A tryptophan lay in a loop at the target site, among acidic side chains and beside a helix bearing an alanine and a tyrosine. The target was a bacterial SnoaL-like domain-containing protein, and the design was a 70-residue helical minibinder.

Target sequence: MTVRHPMLTWLLAASALLMSGICRAEIPLEATQTLDKLHGYAASADWDNYFALYTEDAHFIGTDATENWNMQEFSAYARPTKGWHYTLVSRQLQQHGEVIVFDEHLSSKSYGNCRGTGTLVLTPGGWKILQYHLSFPIPNAMAKRITAQISAASQKE

Starting binder sequence: NDDDDFDEREERKDRIRKLYMKGVRAIMEAKKAAEAEVKKNGSEEAKKLIKALEEIYKLMSKFFQAAQNQ

Folding the sequences together gives this model.
């Protein structure tokens, strides 16, 4: 009986270990691919493919406080441009069921260090962006000086 | 000097961007209202307005593109 086939016991045990480890630890490759494609399509101004990466009800939150755009507004902003270029520096993703939150650090020739944060959701079409928020990180040591300058500029409006 | 010129160009681009986006929102609101009128009663005047708003957007986007490339 099972004593004559020890290889089956090893195979079943190995399979169970692989399945349990893989299921708990792995971020879907598609999630990182979606974010990589996002920056690639923006760089080539391939706006149809770029906007296909978002859910229909997604929002883009820009670096300026006035910028919280639905996809129609964001498309109207993006399509007249020649594109924009961000290089990935590092990225961290955390999955909670059918939702993935991400924090990515980007490099821009125009602005230097940037941060992209947001949310991916699982749809029938795969992992899509529900929110992308772009920001310029401010070092804590400089924060009070920078925010005072921003406040002064806003009062001149 | 060169720093003042850079700051003035960036401020101008920002003002144009914000005005462009205000215009885009106004067009989208008008299109939404006109589309609702078409859905309600098939208004030919509302259909003509939708087409006119699309042409206005095309002109605005060309201006925006040119102004951002300066």
């Amino acid at each position: 009986m099972t004593v004559r086939h020890p290889m089956l016991t090893w195979l079943l045990a190995a399979s169970a270990l692989l399945m349990s480890g893989i299921c708990r630890a792995e971020i879907p490759l598609e999630a990182t691919q979606t974010l990589d494609k996002l920056h690639g399509y923006a760089a080539s101004a391939d706006w149809d493919n770029y906007f296909a990466l978002y859910t229909e009800d997604a929002h883009f939150i820009g670096t300026d406080a006035t910028e919280n755009w639905n996809m129609q507004e964001f498309s109207a902003y993006a399509r007249p441009t020649k594109g924009w270029h961000y290089t990935l520096v590092s990225r961290q993703l955390q999955q909670h069921g059918e939702v993935i939150v991400f924090d990515e650090h980007l490099s821009s020739k125009s602005y230097g260090n940037c941060r992209g944060t947001g949310t991916l959701v699982l749809t029938p079409g795969g992992w899509k962006i529900l929110q992308y928020h772009l920001s310029f990180p401010i070092p804590n040591a400089m924060a009070k000086r920078i925010t005072a300058q921003i406040s002064a500029a806003s009062q001149k409006e | 000097n060169d720093d003042d010129d850079f700051d003035e160009r960036e401020e101008r681009k920002d003002r144009i961007r914000k005005l462009y986006m205000k215009g885009v929102r106004a067009i989208m609101e008008a299109k939404k209202a006109a589309e609702a009128e078409v859905k309600k009663n098939g208004s030919e005047e509302a259909k003509k307005l939708i087409k006119a708003l699309e042409e206005i957007y095309k002109l605005m986007s060309k201006f925006f593109q040119a102004a951002q490339n300066q």

All structures and binding changes were computed, and none was measured in the laboratory.

## Step 1: Y20I and M21V

Here Y20I and M21V sharply lowered predicted binding. On the binder's first helix, Tyr20 had rested against target Ala76 and hydrogen-bonded to its backbone, while Met21 had spanned target Trp69, Glu73 and Tyr77. The variant could not be placed reliably. Isoleucine lacks the hydroxyl and valine lacks the reach, so either loss may have mattered.

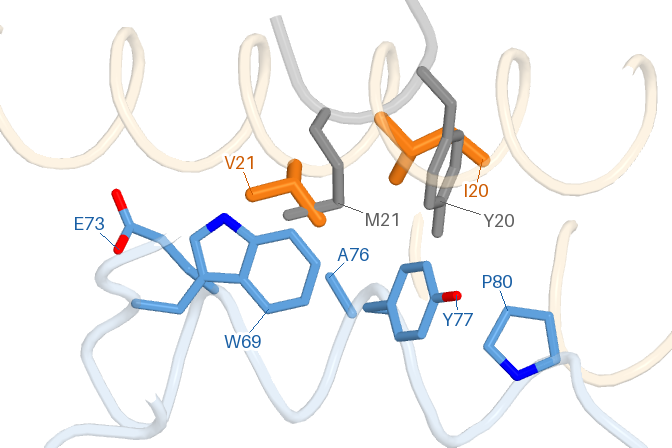
Binder substitutions Y20I and M21V near target Trp69, Glu73, Ala76 and Tyr77, with old side chains gray, new ones orange and target residues blue. Dashes in these pictures mark polar contacts in a single prediction; the text counts only contacts that most of the models share.

## Step 2: K18G and F64Y

Introducing K18G and F64Y greatly weakened modelled binding. Binder Lys18 had formed a salt bridge with target Asp64, and binder Phe64, on the second helix, had lain against target Tyr77 and Pro80. No dependable pose emerged. Glycine removed the charge and may have loosened the helix, while tyrosine added polarity to a nonpolar contact.

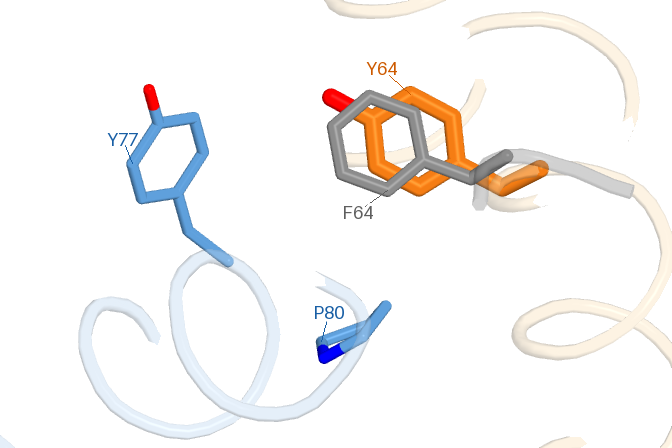
Binder F64Y beside target Tyr77 and Pro80.

## Step 3: Y20M and Q65Y

For Y20M and Q65Y, the prediction was a large setback. Binder Tyr20 and Gln65 had hydrogen-bonded to the backbone of target Ala76 and Pro80, respectively. The variant's placement was uncertain, but methionine cannot supply tyrosine's hydrogen bond, and a ring at position 65 may have fitted poorly.

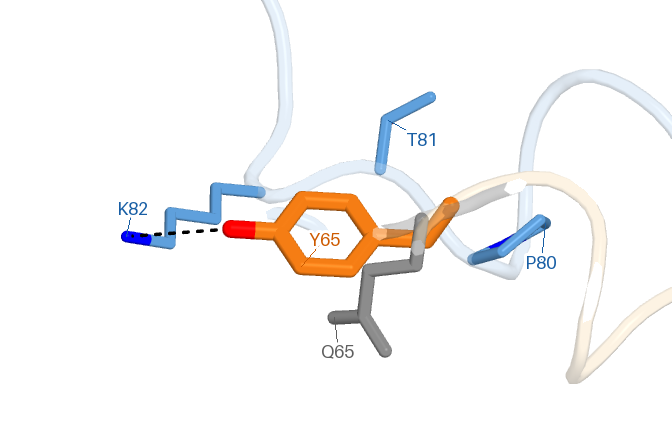
Binder Q65Y near target Pro80, Thr81 and Lys82.

## Step 4: K18R and S61T

Against the best design so far, K18R and S61T lowered predicted affinity. Binder Arg18 lost the salt bridge to target Asp64 and only grazed target Glu157. Binder Thr61 met target Pro80 more fully than serine had. The lost bridge was the likelier cost, suggesting that positive charge alone was insufficient.

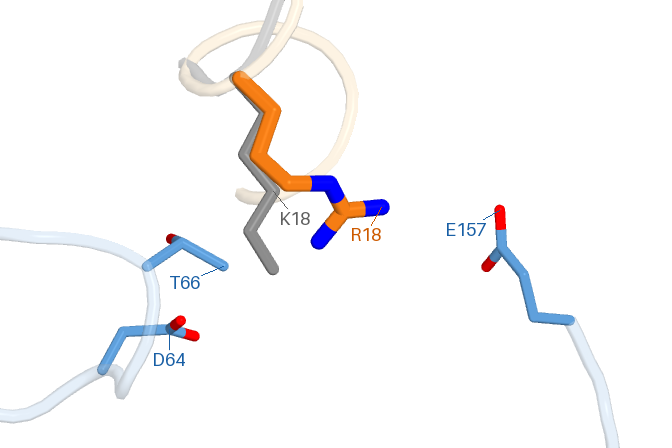
Binder K18R with target Asp64, Thr66 and Glu157.

## Step 5: D14E and Q65R

Here D14E and Q65R reduced computed binding. Binder Asp14 already sat near the negative target Asp64, and the longer glutamate also approached target Glu67, plausibly adding repulsion. Binder Arg65 kept glutamine's contact and backbone hydrogen bond with target Pro80.

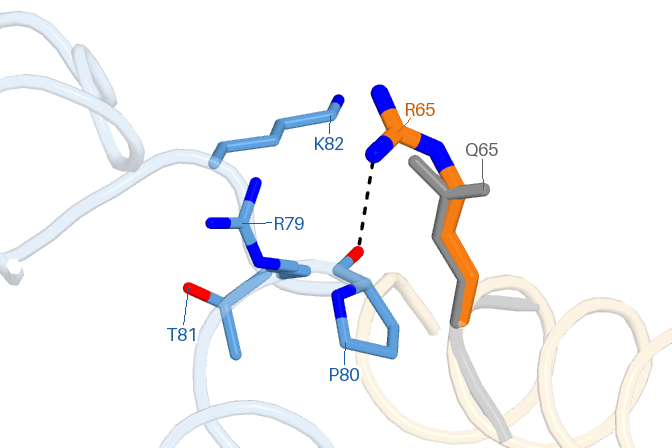
Binder Q65R beside target Arg79, Pro80 and Lys82.

## Step 6: S61W and Q65F

Introducing S61W and Q65F lowered predicted binding. Binder Trp61 reached target Arg79 and Pro80. Binder Phe65 stayed against Pro80 but could not hydrogen-bond to its backbone, a role that binder Asn69 took up. The added aromatic surface apparently did not make up for the rearrangement.

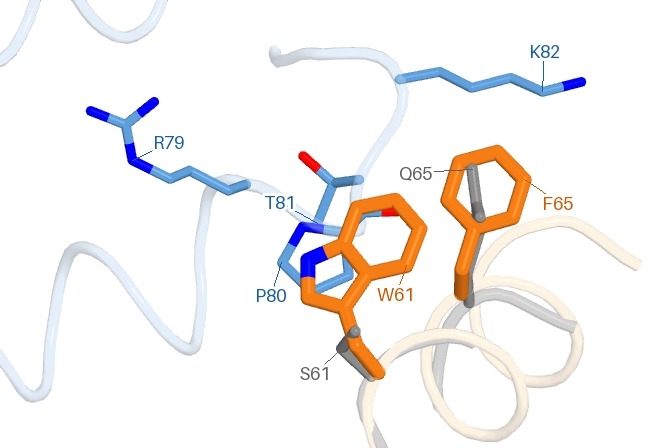
Binder S61W and Q65F around target Arg79 and Pro80.

## Step 7: R25E and S61Q

For R25E and S61Q, the computed result was a setback. Binder Arg25 had formed a salt bridge with target Glu73, and glutamate stayed against that residue with a matching negative charge. The switch from attraction to repulsion probably outweighed the fuller contact of binder Gln61 with target Pro80.

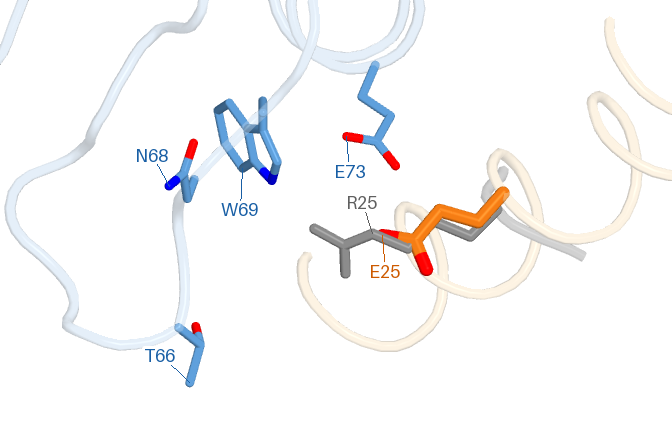
Binder R25E near target Trp69 and Glu73.

## Step 8: K48A and Y57L

Relative to the best design so far, K48A and Y57L left predicted affinity about the same, and they were not kept. Binder position 48 had no lasting target contact with either side chain. Binder Leu57 gave up tyrosine's contact with target Ala76, and binder Gln65 lost its hydrogen bond to target Pro80. Both interactions thus appeared dispensable in this variant.

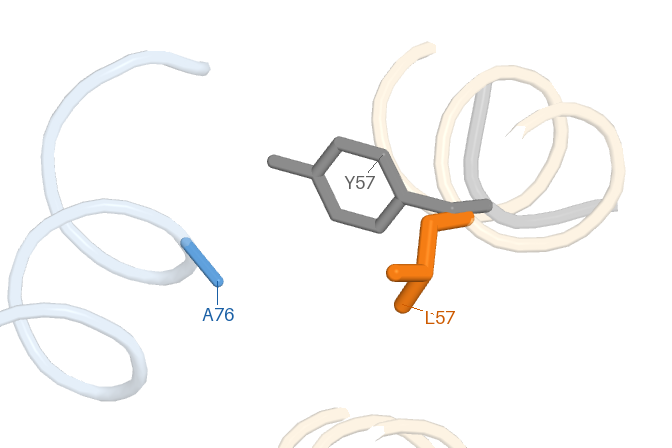
Binder Y57L beside target Ala76.

## Step 9: K18E and Y57F

Here K18E and Y57F weakened modelled binding. Binder Phe57 preserved the contact with target Ala76, whereas binder Glu18 lost the bridge to target Asp64 and no longer engaged the target. As in step 4, losing that charge pair was the more plausible cause.

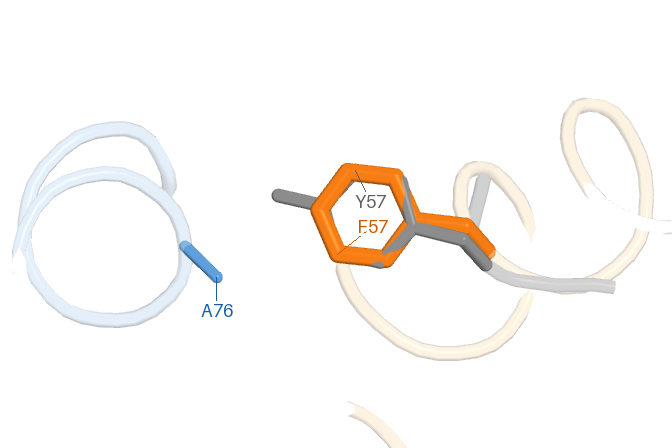
Binder Y57F beside target Ala76.

## Step 10: R17E and F64Y

Introducing R17E and F64Y reduced predicted binding. Binder Glu17 still lay against target Tyr77, as arginine had, but brought negative charge near target Glu67. Binder Tyr64 kept its contact with target Pro80 and lost that with Tyr77. Either change could have been costly, although binder Lys18 gained a contact with target Thr66.

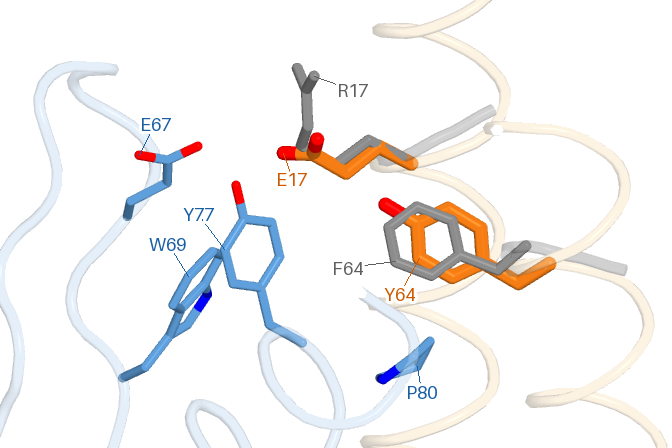
Binder R17E and F64Y with target Glu67, Tyr77 and Pro80.

## Step 11: R17K and F64Y

For R17K and F64Y, the prediction was a setback. Binder Lys17 stayed against target Tyr77 and added a salt bridge to target Glu67, while binder Tyr64 again lost Tyr77. Predicted binding fell with either charge at position 17, which pointed to F64Y, although the loss of arginine was also common to both variants.

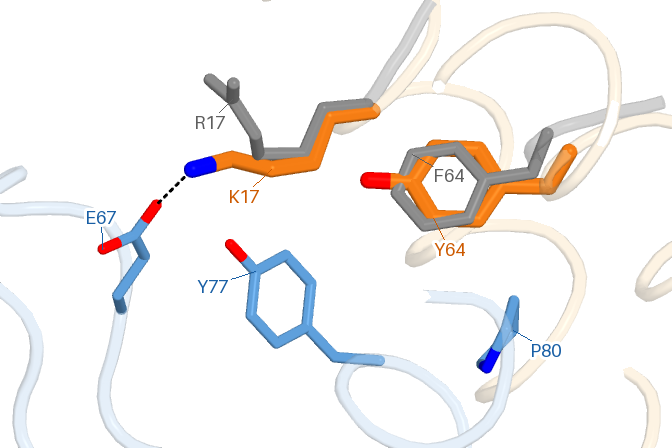
Binder R17K and F64Y with target Glu67, Tyr77 and Pro80.

## Step 12: M21Y and R25Q

With the best design so far as the baseline, M21Y and R25Q cut predicted affinity sharply. The variant had no trustworthy pose. A rigid ring may not have fitted where flexible binder Met21 met target Trp69, Glu73 and Tyr77, and neutral glutamine could not replace the salt bridge from binder Arg25 to Glu73.

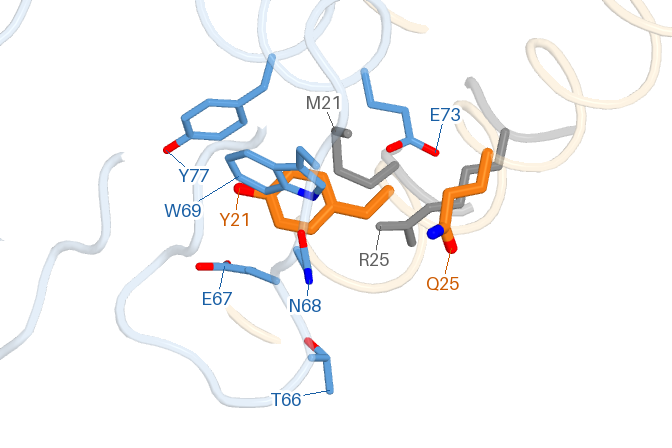
Binder M21Y and R25Q near target Trp69, Glu73 and Tyr77.

## Step 13: D4E and M28L

Here D4E and M28L raised predicted binding, and both were carried forward. Binder position 4 made no lasting target contact before or after. Binder Leu28 lay against target Gln72 and Glu73, just as methionine had, so the contacts did not explain the gain. The less flexible leucine may have settled there more readily, but neither substitution was tested alone.

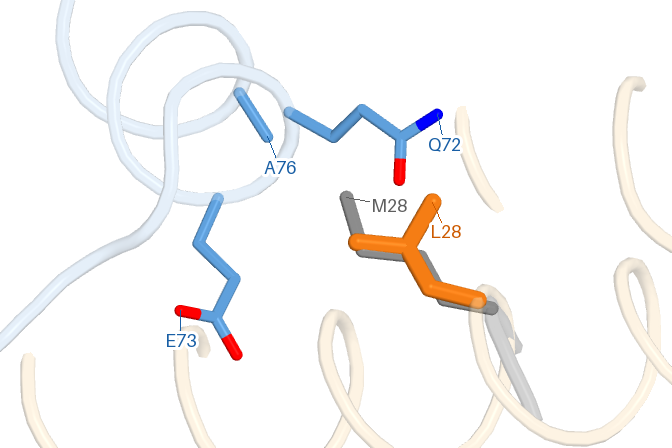
Binder M28L with target Gln72, Glu73 and Ala76.

## Step 14: Y57L and Q68M

Introducing Y57L and Q68M strengthened modelled binding, and this variant became the best design so far. Binder Leu57 again lost contact with target Ala76, and binder position 68 engaged the target as neither glutamine nor methionine. Binder Arg25 kept its salt bridge to target Glu73 but no longer pressed against it. These contacts left the gain unexplained. Y57L had been part of a neutral pair in step 8, so Q68M or the altered background may have contributed.

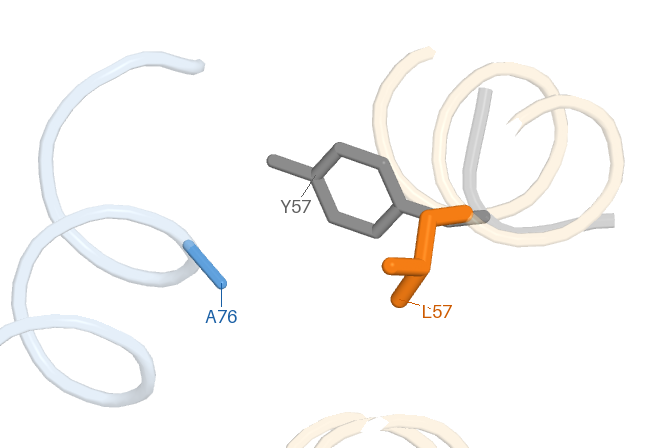
Binder Y57L beside target Ala76.

## Step 15: D14T and L28H

For D14T and L28H, the computed result was a large setback. Binder Thr14 removed the negative charge near target Asp64, but binder His28 touched only target Gln72, losing Glu73. Binder Lys18 also lost a contact with target Thr66 that the best design so far had, while binder Asn69 gained one with target Lys82. A poor fit of the polar ring at position 28 was a plausible, unisolated cause.

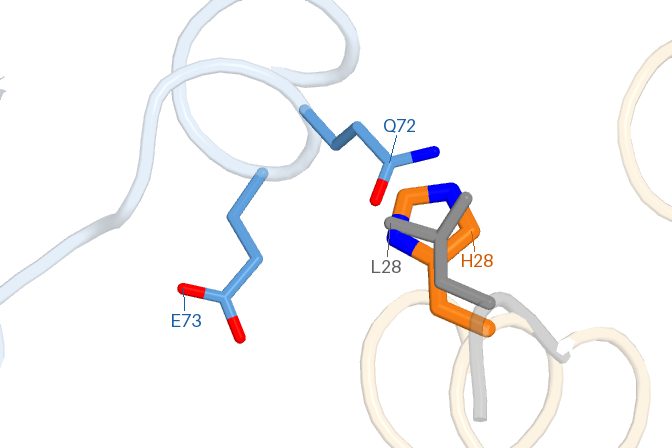
Binder L28H beside target Gln72 and Glu73.

## Step 16: E45A and S61M

Compared with the best design so far, E45A and S61M held predicted affinity near baseline and were not retained. Binder position 45 remained out of contact. Binder Met61 reached target Arg79 and Pro80, where serine had only brushed Pro80. As in steps 4, 6 and 7, more contact here came with no net gain.

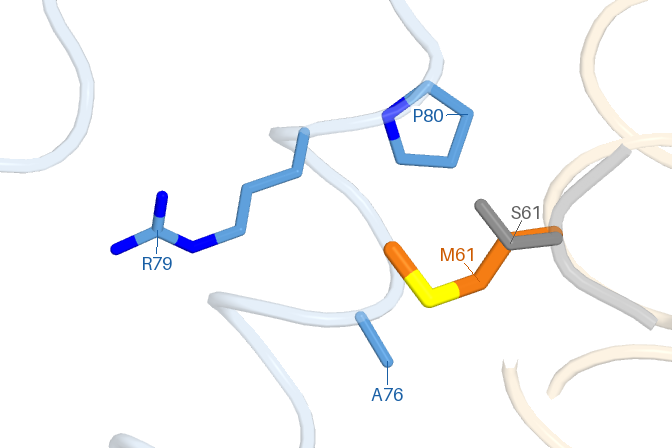
Binder S61M near target Ala76, Arg79 and Pro80.

## Step 17: Y20K and R25L

Here Y20K and R25L greatly lowered predicted binding. The variant could not be positioned with confidence. Lysine removed the binder ring that had rested against target Ala76, along with its hydrogen-bonding hydroxyl, and leucine removed the charge paired with target Glu73. Both losses may have contributed.

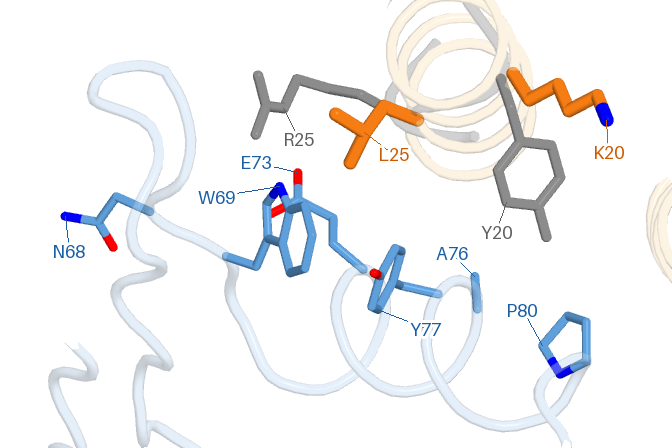
Binder Y20K and R25L, laid onto the earlier design's pose, near target Glu73, Ala76 and Tyr77.

## The final design and what the target wants

The best design came from step 14 and carried D4E, M28L, Y57L and Q68M. It was predicted to bind far better than the start, with a confidently modelled interface.

Final binder sequence: NDDEDFDEREERKDRIRKLYMKGVRAILEAKKAAEAEVKKNGSEEAKKLIKALEEILKLMSKFFQAAMNQ

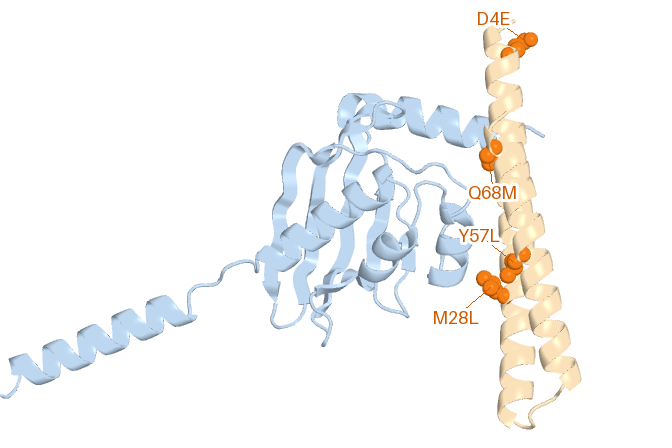
The final complex, with the target pale blue, the binder pale orange and side chains that differ from the start shown as orange spheres.

Because substitutions came in pairs, preferences at single positions remained inferences. On the binder's first helix, the predictions favored Tyr20 for its ring and hydrogen bond at target Ala76, flexible Met21 across target Trp69, Glu73 and Tyr77, and nonpolar Leu28 against target Gln72 and Glu73. Binder Val24 added a small nonpolar contact with Ala76 but was never varied. Positive side chains suited this acidic site, with binder Lys18 bridging to target Asp64, Arg25 bridging to target Glu73, and Arg17 lying against target Tyr77.

On the second helix, the predictions favored binder Phe64 against target Tyr77 and Pro80, and Gln65 at the Pro80 backbone. Binder position 57 needed no aromatic ring, and enlarging position 61 brought no evident benefit. The predictions argued against replacing binder Tyr20 or Met21, placing acids at 17, 18 or 25, lengthening the acid at 14, and using histidine at 28 or tyrosine at 64.